# Fitting a minibinder to serine acetyltransferase

The surface this binder covers on Bifidobacterium serine acetyltransferase has two parts: a short, leucine-rich helix and, beside it, the edge of a strand flanked by loops. The binder, 71 residues long, lays its fourth strand along that edge, while its helix and other strands meet the target's helix.

Target sequence: MVELLFCKLLLNCDISVKAEIGQGLTIYHPYGIFVNSDAKIGRDFTCRAYTTIGNKGTYDERDGCPTIGDGVNVGVGAKIIGPITVGSNCSIGANAVVTHSFADGNILVGIPAKAI

Starting binder: GPDFRNQRLVFRYEGQRVHLRIRERDGDIHLIFDVDGFRFKIVASHEEAEAIFRRLNELLKAAGEYPLRFR

Backbone model:
Amino acid sequence: MVELLFCKLLLNCDISVKAEIGQGLTIYHPYGIFVNSDAKIGRDFTCRAYTTIGNKGTYDERDGCPTIGDGVNVGVGAKIIGPITVGSNCSIGANAVVTHSFADGNILVGIPAKAI
Amino acid sequence: GPDFRNQRLVFRYEGQRVHLRIRERDGDIHLIFDVDGFRFKIVASHEEAEAIFRRLNELLKAAGEYPLRFR
Repeated sequence: MVELLFCKLLLNCDISVKAEIGQGLTIYHPYGIFVNSDAKIGRDFTCRAYTTIGNKGTYDERDGCPTIGDGVNVGVGAKIIGPITVGSNCSIGANAVVTHSFADGNILVGIPAKAI
Repeated sequence: GPDFRNQRLVFRYEGQRVHLRIRERDGDIHLIFDVDGFRFKIVASHEEAEAIFRRLNELLKAAGEYPLRFR
């Protein structure tokens, strides 16, 4: 939490200090990155510019934030939205919109994202 | 501008020990942070890294610390 505050203050990104993020976070080109306070992200997460990890914004009982496993690599501009689980070691393509859950080790691309 | 090749800086911020290693790899600058054992890395262009370093010194000044200098 305090460590995320330092990261947030250092960068022009909105990474919530209340988010649970494991060690080994890598940020490529830290612009326009948003991570909601209820997100849970494992170790060795990699993200890039314009990544969003958050809820749908409906704030009803069906809304919520993602749980993301270890070693997930997120392409530029990707969105991971809603009360879903993205398994460990998934790769998420640039500008992909992930709104469904996926098991470990998938390559996710497109809008809406699908495993390939 | 600053020489980002193979720098190592150690300082305190808000009571935490910060270890910063700076390396140039594949045309980008890797800013490798360890804040009281919590590790994270920022990969940025040379220009982005300069801006981040300036911001870091702004934070240190606001906290009453001296600015960091390369060795």

Every structure and every change in binding described here comes from computation, not measurement. Swaps are always in the binder, and the residues it touches belong to the target. Each design is compared with the baseline, the best design so far, and its swaps carry forward only if it does better.

## Design 1: F40N + I42R + S45A

On the binder's fourth strand, Phe40 rests against target Phe6, Cys7 and Leu25, and Ile42 against Leu11 and Pro30. Ser45, in a loop, grazes His29. Is this variant a weaker or stronger predicted partner?

Result: Much weaker, it appears. No reliable bound structure emerges. Putting polar side chains against this oily surface is a plausible cause.

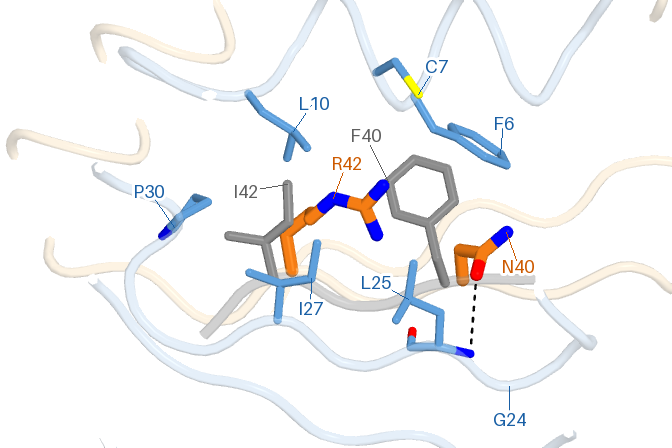
I42R and F40N near target Phe6, Leu10, Leu25 and Pro30, with old side chains gray, new ones orange and target residues blue. The close-ups each come from a single predicted structure, whose polar contacts are dashed; only those that persist from model to model count as bonds in the text.

## Design 2: F40Y + V43R + R55W

Besides Phe40, this changes binder Val43, which lies against target Tyr28, and helical Arg55, which touches Leu10 and hydrogen-bonds to Leu9's backbone. Do the swaps reduce predicted binding?

Result: Yes, they reduce it. Tyr40 bonds to the backbone of Met1 and Glu3, Arg43 keeps the strand pairing, and Trp55 meets Lys8, Leu9 and Leu11. These contacts leave the loss unexplained.

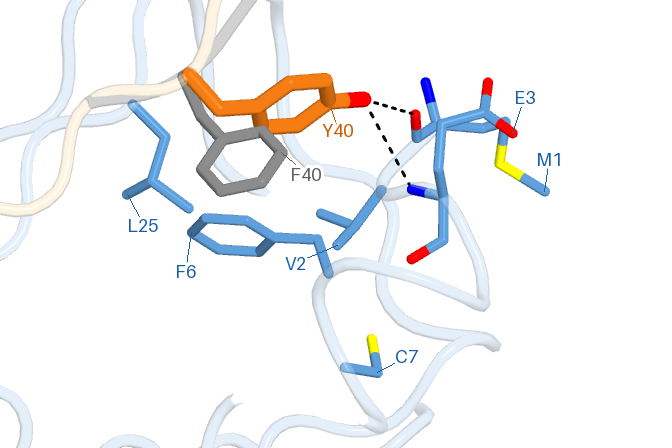
F40Y among target Met1, Val2, Glu3, Phe6, Cys7 and Leu25.

## Design 3: F40R + I52A

Binder Phe40 makes only nonpolar contacts, and Ile52, on the helix, leans on target Leu11. Could these swaps tighten the modelled hold?

Result: Yes, a tighter hold, and this becomes the baseline. Arg40 still lies against Phe6 and Leu25, touches Ile21, forms a salt bridge with Glu3 and hydrogen-bonds to the backbone of Ile21 and Gly22. Ala52 only brushes Leu9. Arginine's nonpolar stem and charged tip probably suit this mixed site, though the two swaps are not tested apart.

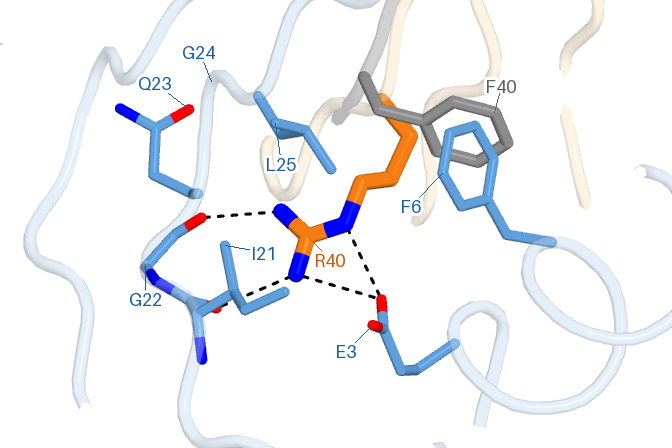
F40R with target Glu3, Phe6, Ile21, Gly22 and Leu25.

## Design 4: F38N + R40I + L59A

Binder Phe38 covers target Val2, Gly22 and Gln23, Arg40 bridges to Glu3, and helical Leu59 meets Leu5, Lys8 and Leu9. Weaker or stronger: what is the prediction?

Result: Much weaker. Asn38 bonds to Gln23, but Ile40 retains only Leu25 and Ala59 loses steady contact. Giving up both the salt bridge and nonpolar coverage likely costs more than the new bond returns.

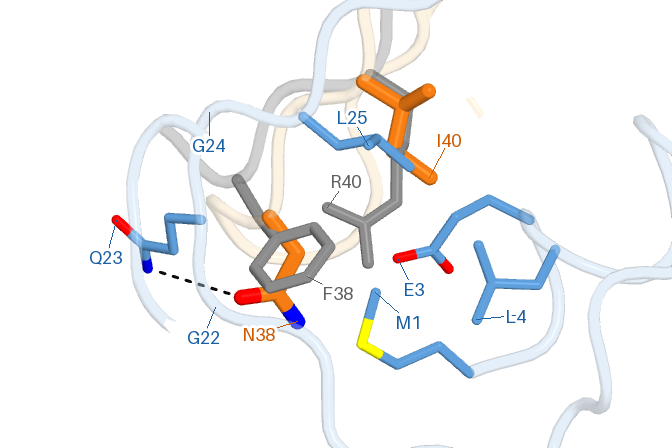
R40I and F38N near target Glu3, Gly22, Gln23 and Leu25.

## Design 5: R39L + R40K + K41V

Flanking binder Arg40, Arg39 bonds to target Gln23 and pairs backbones with Gly24, while Lys41 pairs with Leu25 and Ile27 and touches Thr26. After these swaps, does predicted binding go down?

Result: Yes, it goes down sharply. The backbone pairing survives, but Leu39 drops the Gln23 bond, and Lys40 touches Glu3 and Phe6 without a salt bridge. Positive charge alone seems insufficient, perhaps because lysine lacks arginine's broad hydrogen-bonding tip.

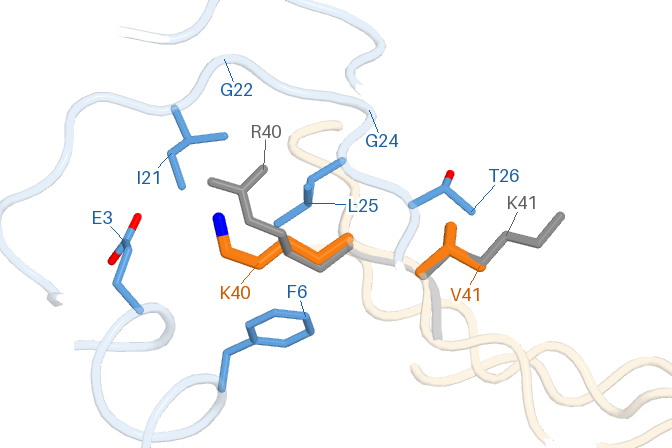
R40K and K41V near target Glu3, Phe6, Leu25 and Thr26.

## Design 6: R39K + E48L

Binder Arg39 hydrogen-bonds to target Gln23, and Glu48, on the helix, to His29. Does this variant lose or gain predicted affinity?

Result: Neither gain nor loss, so the baseline stays. Both bonds disappear, but Lys39 still pairs with Gly24 and Leu48 settles against Pro30 and Tyr31. Either the bonds matter little or the new nonpolar contact compensates.

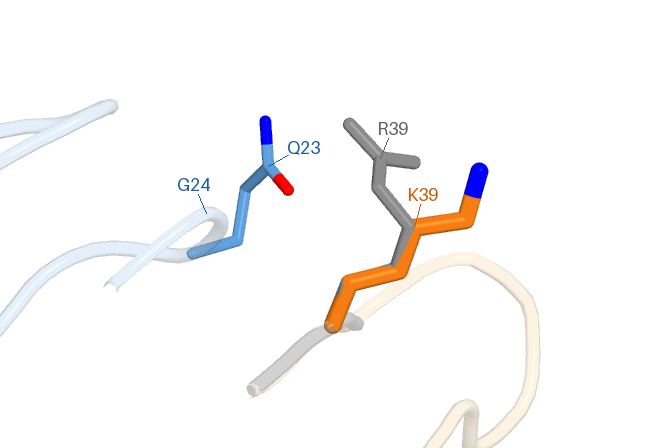
R39K beside target Gln23 and Gly24.

## Design 7: F38L + R40Q

Binder Phe38 sits over target Val2, Gly22 and Gln23, and Arg40 links Glu3 to the Ile21 loop. Is this variant a weaker or stronger predicted partner?

Result: Far weaker, it appears. Leu38 keeps only Gln23, and Gln40 only Phe6. Glutamine, shorter and neutral, probably cannot replace arginine's polar links.

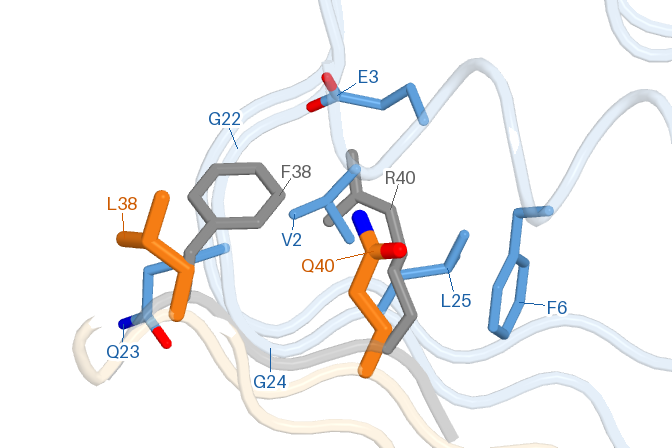
R40Q and F38L near target Val2, Glu3, Phe6 and Gln23.

## Design 8: F33W + R40H + L59F

Binder Phe33, on the third strand, touches target Leu9, as does Leu59. Arg40 holds Glu3. Do these aromatic replacements reduce predicted binding?

Result: Yes, greatly. Trp33 adds Leu5, and Phe59 keeps leucine's partners. His40 touches Phe6 and Leu25 and bonds to Leu25's backbone, but misses Glu3, Ile21 and Gly22, which is the likeliest cost.

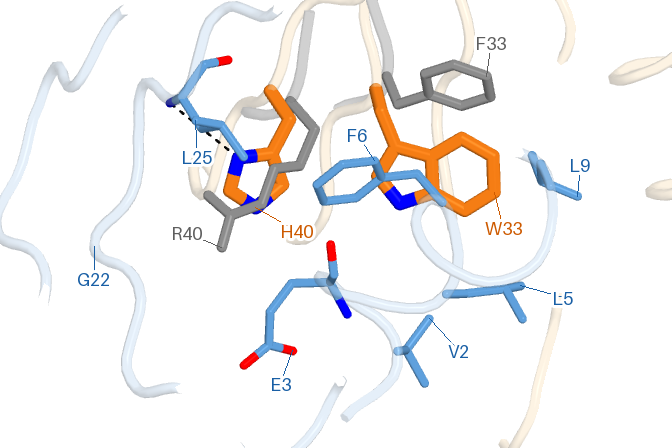
R40H and F33W near target Glu3, Leu5, Phe6, Leu9 and Leu25.

## Design 9: F33I + A44Q + L59A

Binder Phe33 meets target Leu9, Leu59 spans Leu5, Lys8 and Leu9, and Ala44 skims His29 from the fourth strand. Could the swaps tighten the modelled hold?

Result: No, a much looser hold. Ile33 shifts to Phe6 and Leu10, Gln44 reaches Pro30, and Ala59 keeps only Leu9. Arg40 is unchanged, so thinner coverage of the target's helix may be costly in itself.

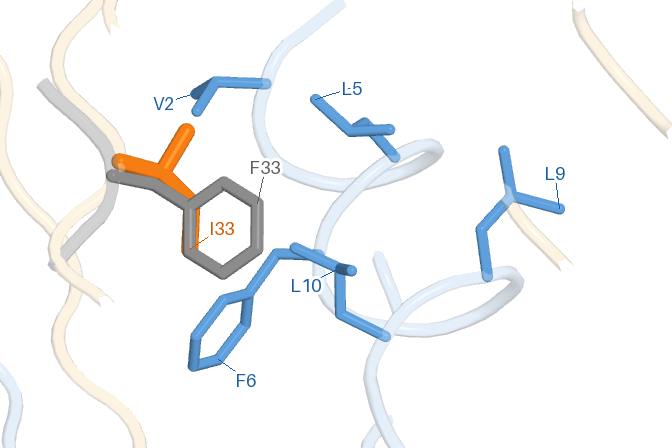
F33I beside target Leu5, Phe6, Leu9 and Leu10.

## Design 10: D28E + F38I + A52I

Binder Asp28, on the third strand, grazes target His29, and Ala52 grazes Leu9. Phe38 covers Val2, Gly22 and Gln23. Weaker or stronger: what is the prediction?

Result: Stronger, and this is the new baseline. Glu28 hydrogen-bonds to His29, Ile38 lies against Glu3, and the restored Ile52 contacts Leu9. Longer side chains at 28 and 52 plausibly close small gaps, but no single swap can take the credit.

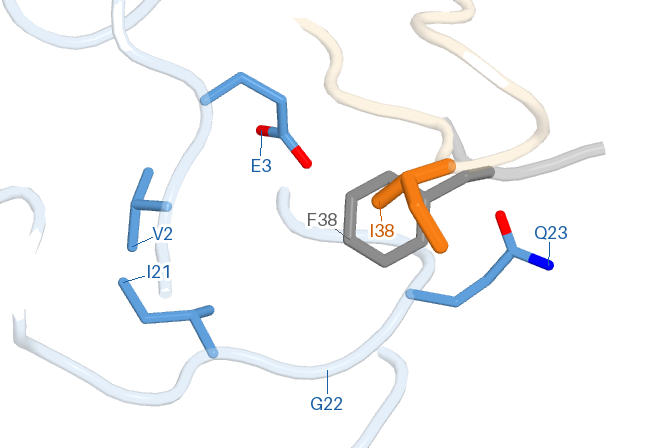
F38I near target Val2, Glu3, Gly22 and Gln23.

## Design 11: E14L + L31F + E58S

Binder Glu14, in a loop, brushes target Leu4 and Lys8. Leu31, on the third strand, and helical Glu58 make no lasting target contact. Does predicted binding go down?

Result: Yes, it goes down. Leu14 only skims Met1 and Leu4, and Phe31 and Ser58 stay off the target. Binder Val35 and Ile38 lose touch with Glu3, hinting at an indirect effect.

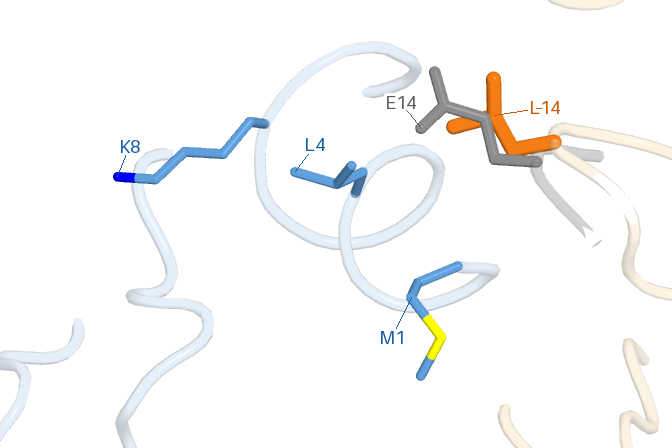
E14L near target Met1, Leu4 and Lys8.

## Design 12: V43W + E48N + R55D

Binder Val43 pairs backbones with target Ile27 and His29 and touches Tyr28. Glu48 meets His29 and Tyr31. Arg55 bonds to Lys8's backbone and lies along Leu9 and Leu11. Is predicted affinity lost or gained?

Result: Much is lost, and the binder has no dependable placement. Tryptophan may fit the paired strand poorly, and short, charged aspartate may not suit the leucines.

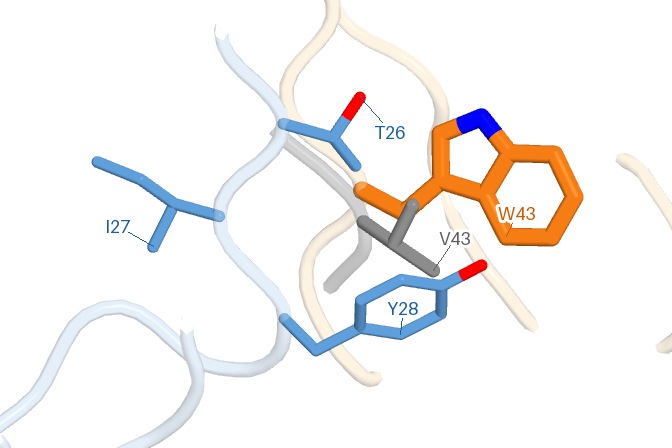
V43W, laid onto the earlier design's pose, beside target Thr26, Ile27 and Tyr28.

## Design 13: I38L + K41H + L56F

Binder Ile38 touches target Glu3, Lys41 lies across Thr26, and helical Leu56 meets Leu5 and Leu9. Is this variant a weaker or stronger predicted partner?

Result: Weaker, it appears. His41 and Phe56 keep the old contacts, but Leu38 merely brushes Glu3 and Gln23, and binder Phe11 loses Leu5. The fit is probably less snug.

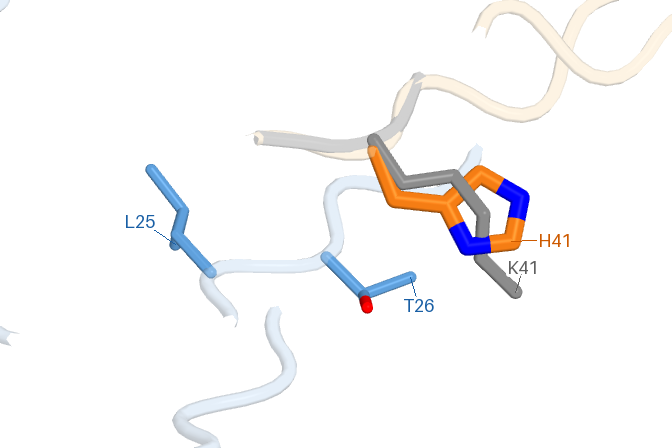
K41H beside target Leu25 and Thr26.

## Design 14: E14L + Y66P + F70L

Binder Glu14 grazes target Leu4 and Lys8, while Tyr66 and Phe70, in the tail, have no steady partner on the target. Do these swaps reduce predicted binding?

Result: No, they increase it, and this becomes the baseline. Leu14 just brushes Leu4, and Pro66 and Leu70 remain off the target, so contacts do not explain the gain. E14L also appears in the weaker design 11, leaving its own effect unknown.

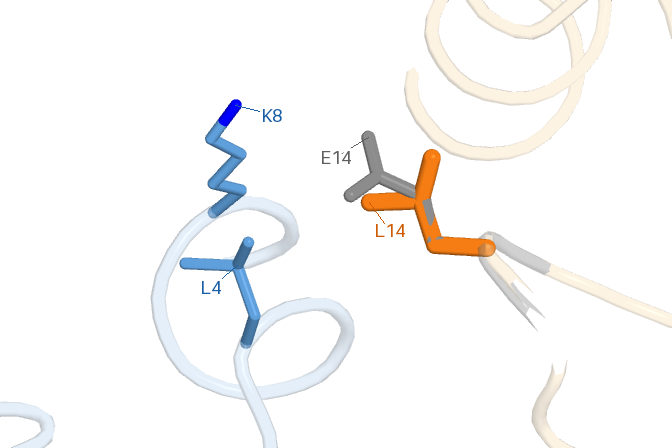
E14L near target Leu4 and Lys8.

## Design 15: G37N + V43D + R55E

Binder Gly37, in a loop, skims target Gln23. Val43 touches Tyr28, and Arg55 bonds to Lys8's backbone. Could the swaps tighten the modelled hold?

Result: No, a far looser hold. Asn37 and Asp43 keep the old contacts. Glu55 still meets Leu9 and Leu11 but loses the bond, and binder Ile52 leaves Leu9. Likely factors are that glutamate cannot donate that hydrogen bond and that aspartate favors strands less than valine does.

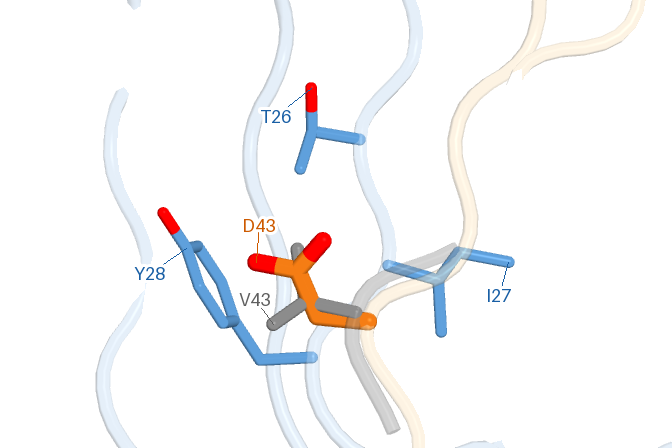
V43D beside target Thr26, Ile27 and Tyr28.

## Design 16: G27D + R40F + K41R

Binder Gly27 sits in a loop off the target, Arg40 bridges to target Glu3, and Lys41 touches Thr26. Weaker or stronger: what is the prediction?

Result: Much weaker. The binder shifts, with its Phe11 and Tyr13 moving from Leu5 to Phe6. Asp27 stays clear, Arg41 loses Thr26, and Phe40 meets Glu3, Phe6, Cys7 and Leu25 without polar bonds. This suggests that Arg40 helps set the binder's position.

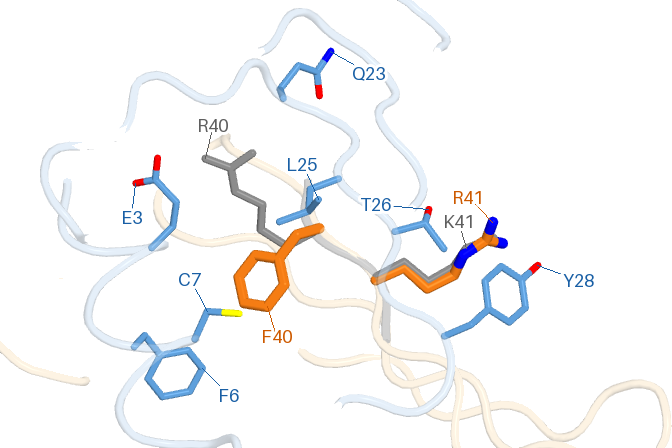
R40F and K41R near target Glu3, Phe6, Cys7, Leu25 and Thr26.

## Design 17: V18A + V43N + L59V

Binder Val18, on the second strand, touches target Leu5, Val43 touches Tyr28, and Leu59 meets Lys8 and Leu9. Does predicted binding go down?

Result: Yes, it goes down. Asn43 keeps valine's contacts, but Ala18 loses Leu5 and Val59 loses Leu9. Smaller side chains probably leave those leucines less well covered.

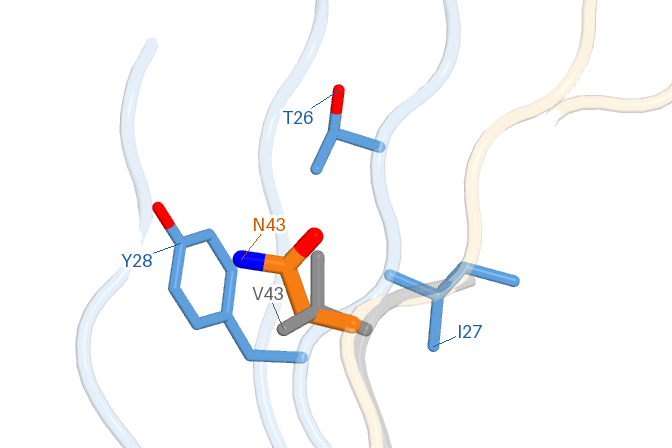
V43N beside target Thr26, Ile27 and Tyr28.

## What this target wants from a binder

The best is design 14, which carries E14L + D28E + F38I + F40R + Y66P + F70L, with position 52 back at isoleucine. It is predicted to bind far better than the start, through a confidently modelled interface.

Final binder: GPDFRNQRLVFRYLGQRVHLRIRERDGEIHLIFDVDGIRRKIVASHEEAEAIFRRLNELLKAAGEPPLRLR

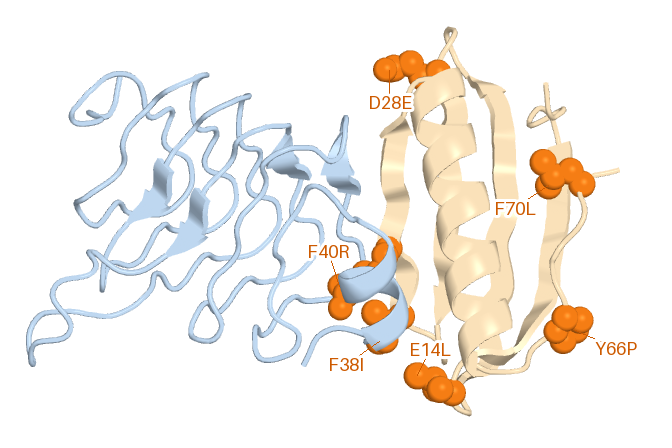
The final complex, with the target pale blue, the binder pale orange and side chains that differ from the start as orange spheres.

Because swaps come in groups, preferences at single positions are inferences. The predictions favor a strand whose backbone, at binder positions 39, 41 and 43, pairs with the target from Gly24 to His29. They point most clearly to arginine at 40, which joins target Glu3 to the backbone of Ile21 and Gly22 while lying against Phe6 and Leu25. Every design that replaces it fares far worse, even with lysine. Nearby, they favor isoleucine at 38 and 42, lysine at 41 and valine at 43.

Against the target's helix, the predictions favor nonpolar coverage: binder Phe11, Tyr13, Val18 and Leu56 around Leu5, and Phe33, Ile52, Leu56 and Leu59 around Leu9, with Arg55 bonding to Lys8's backbone. Glutamate at 28 reaches target His29, while lysine at 39 and leucine at 48 are tolerated together.

The predictions argue against shrinking binder residues 18 or 59, placing an acid at 55, or putting polar or bulky side chains at 42 and 43.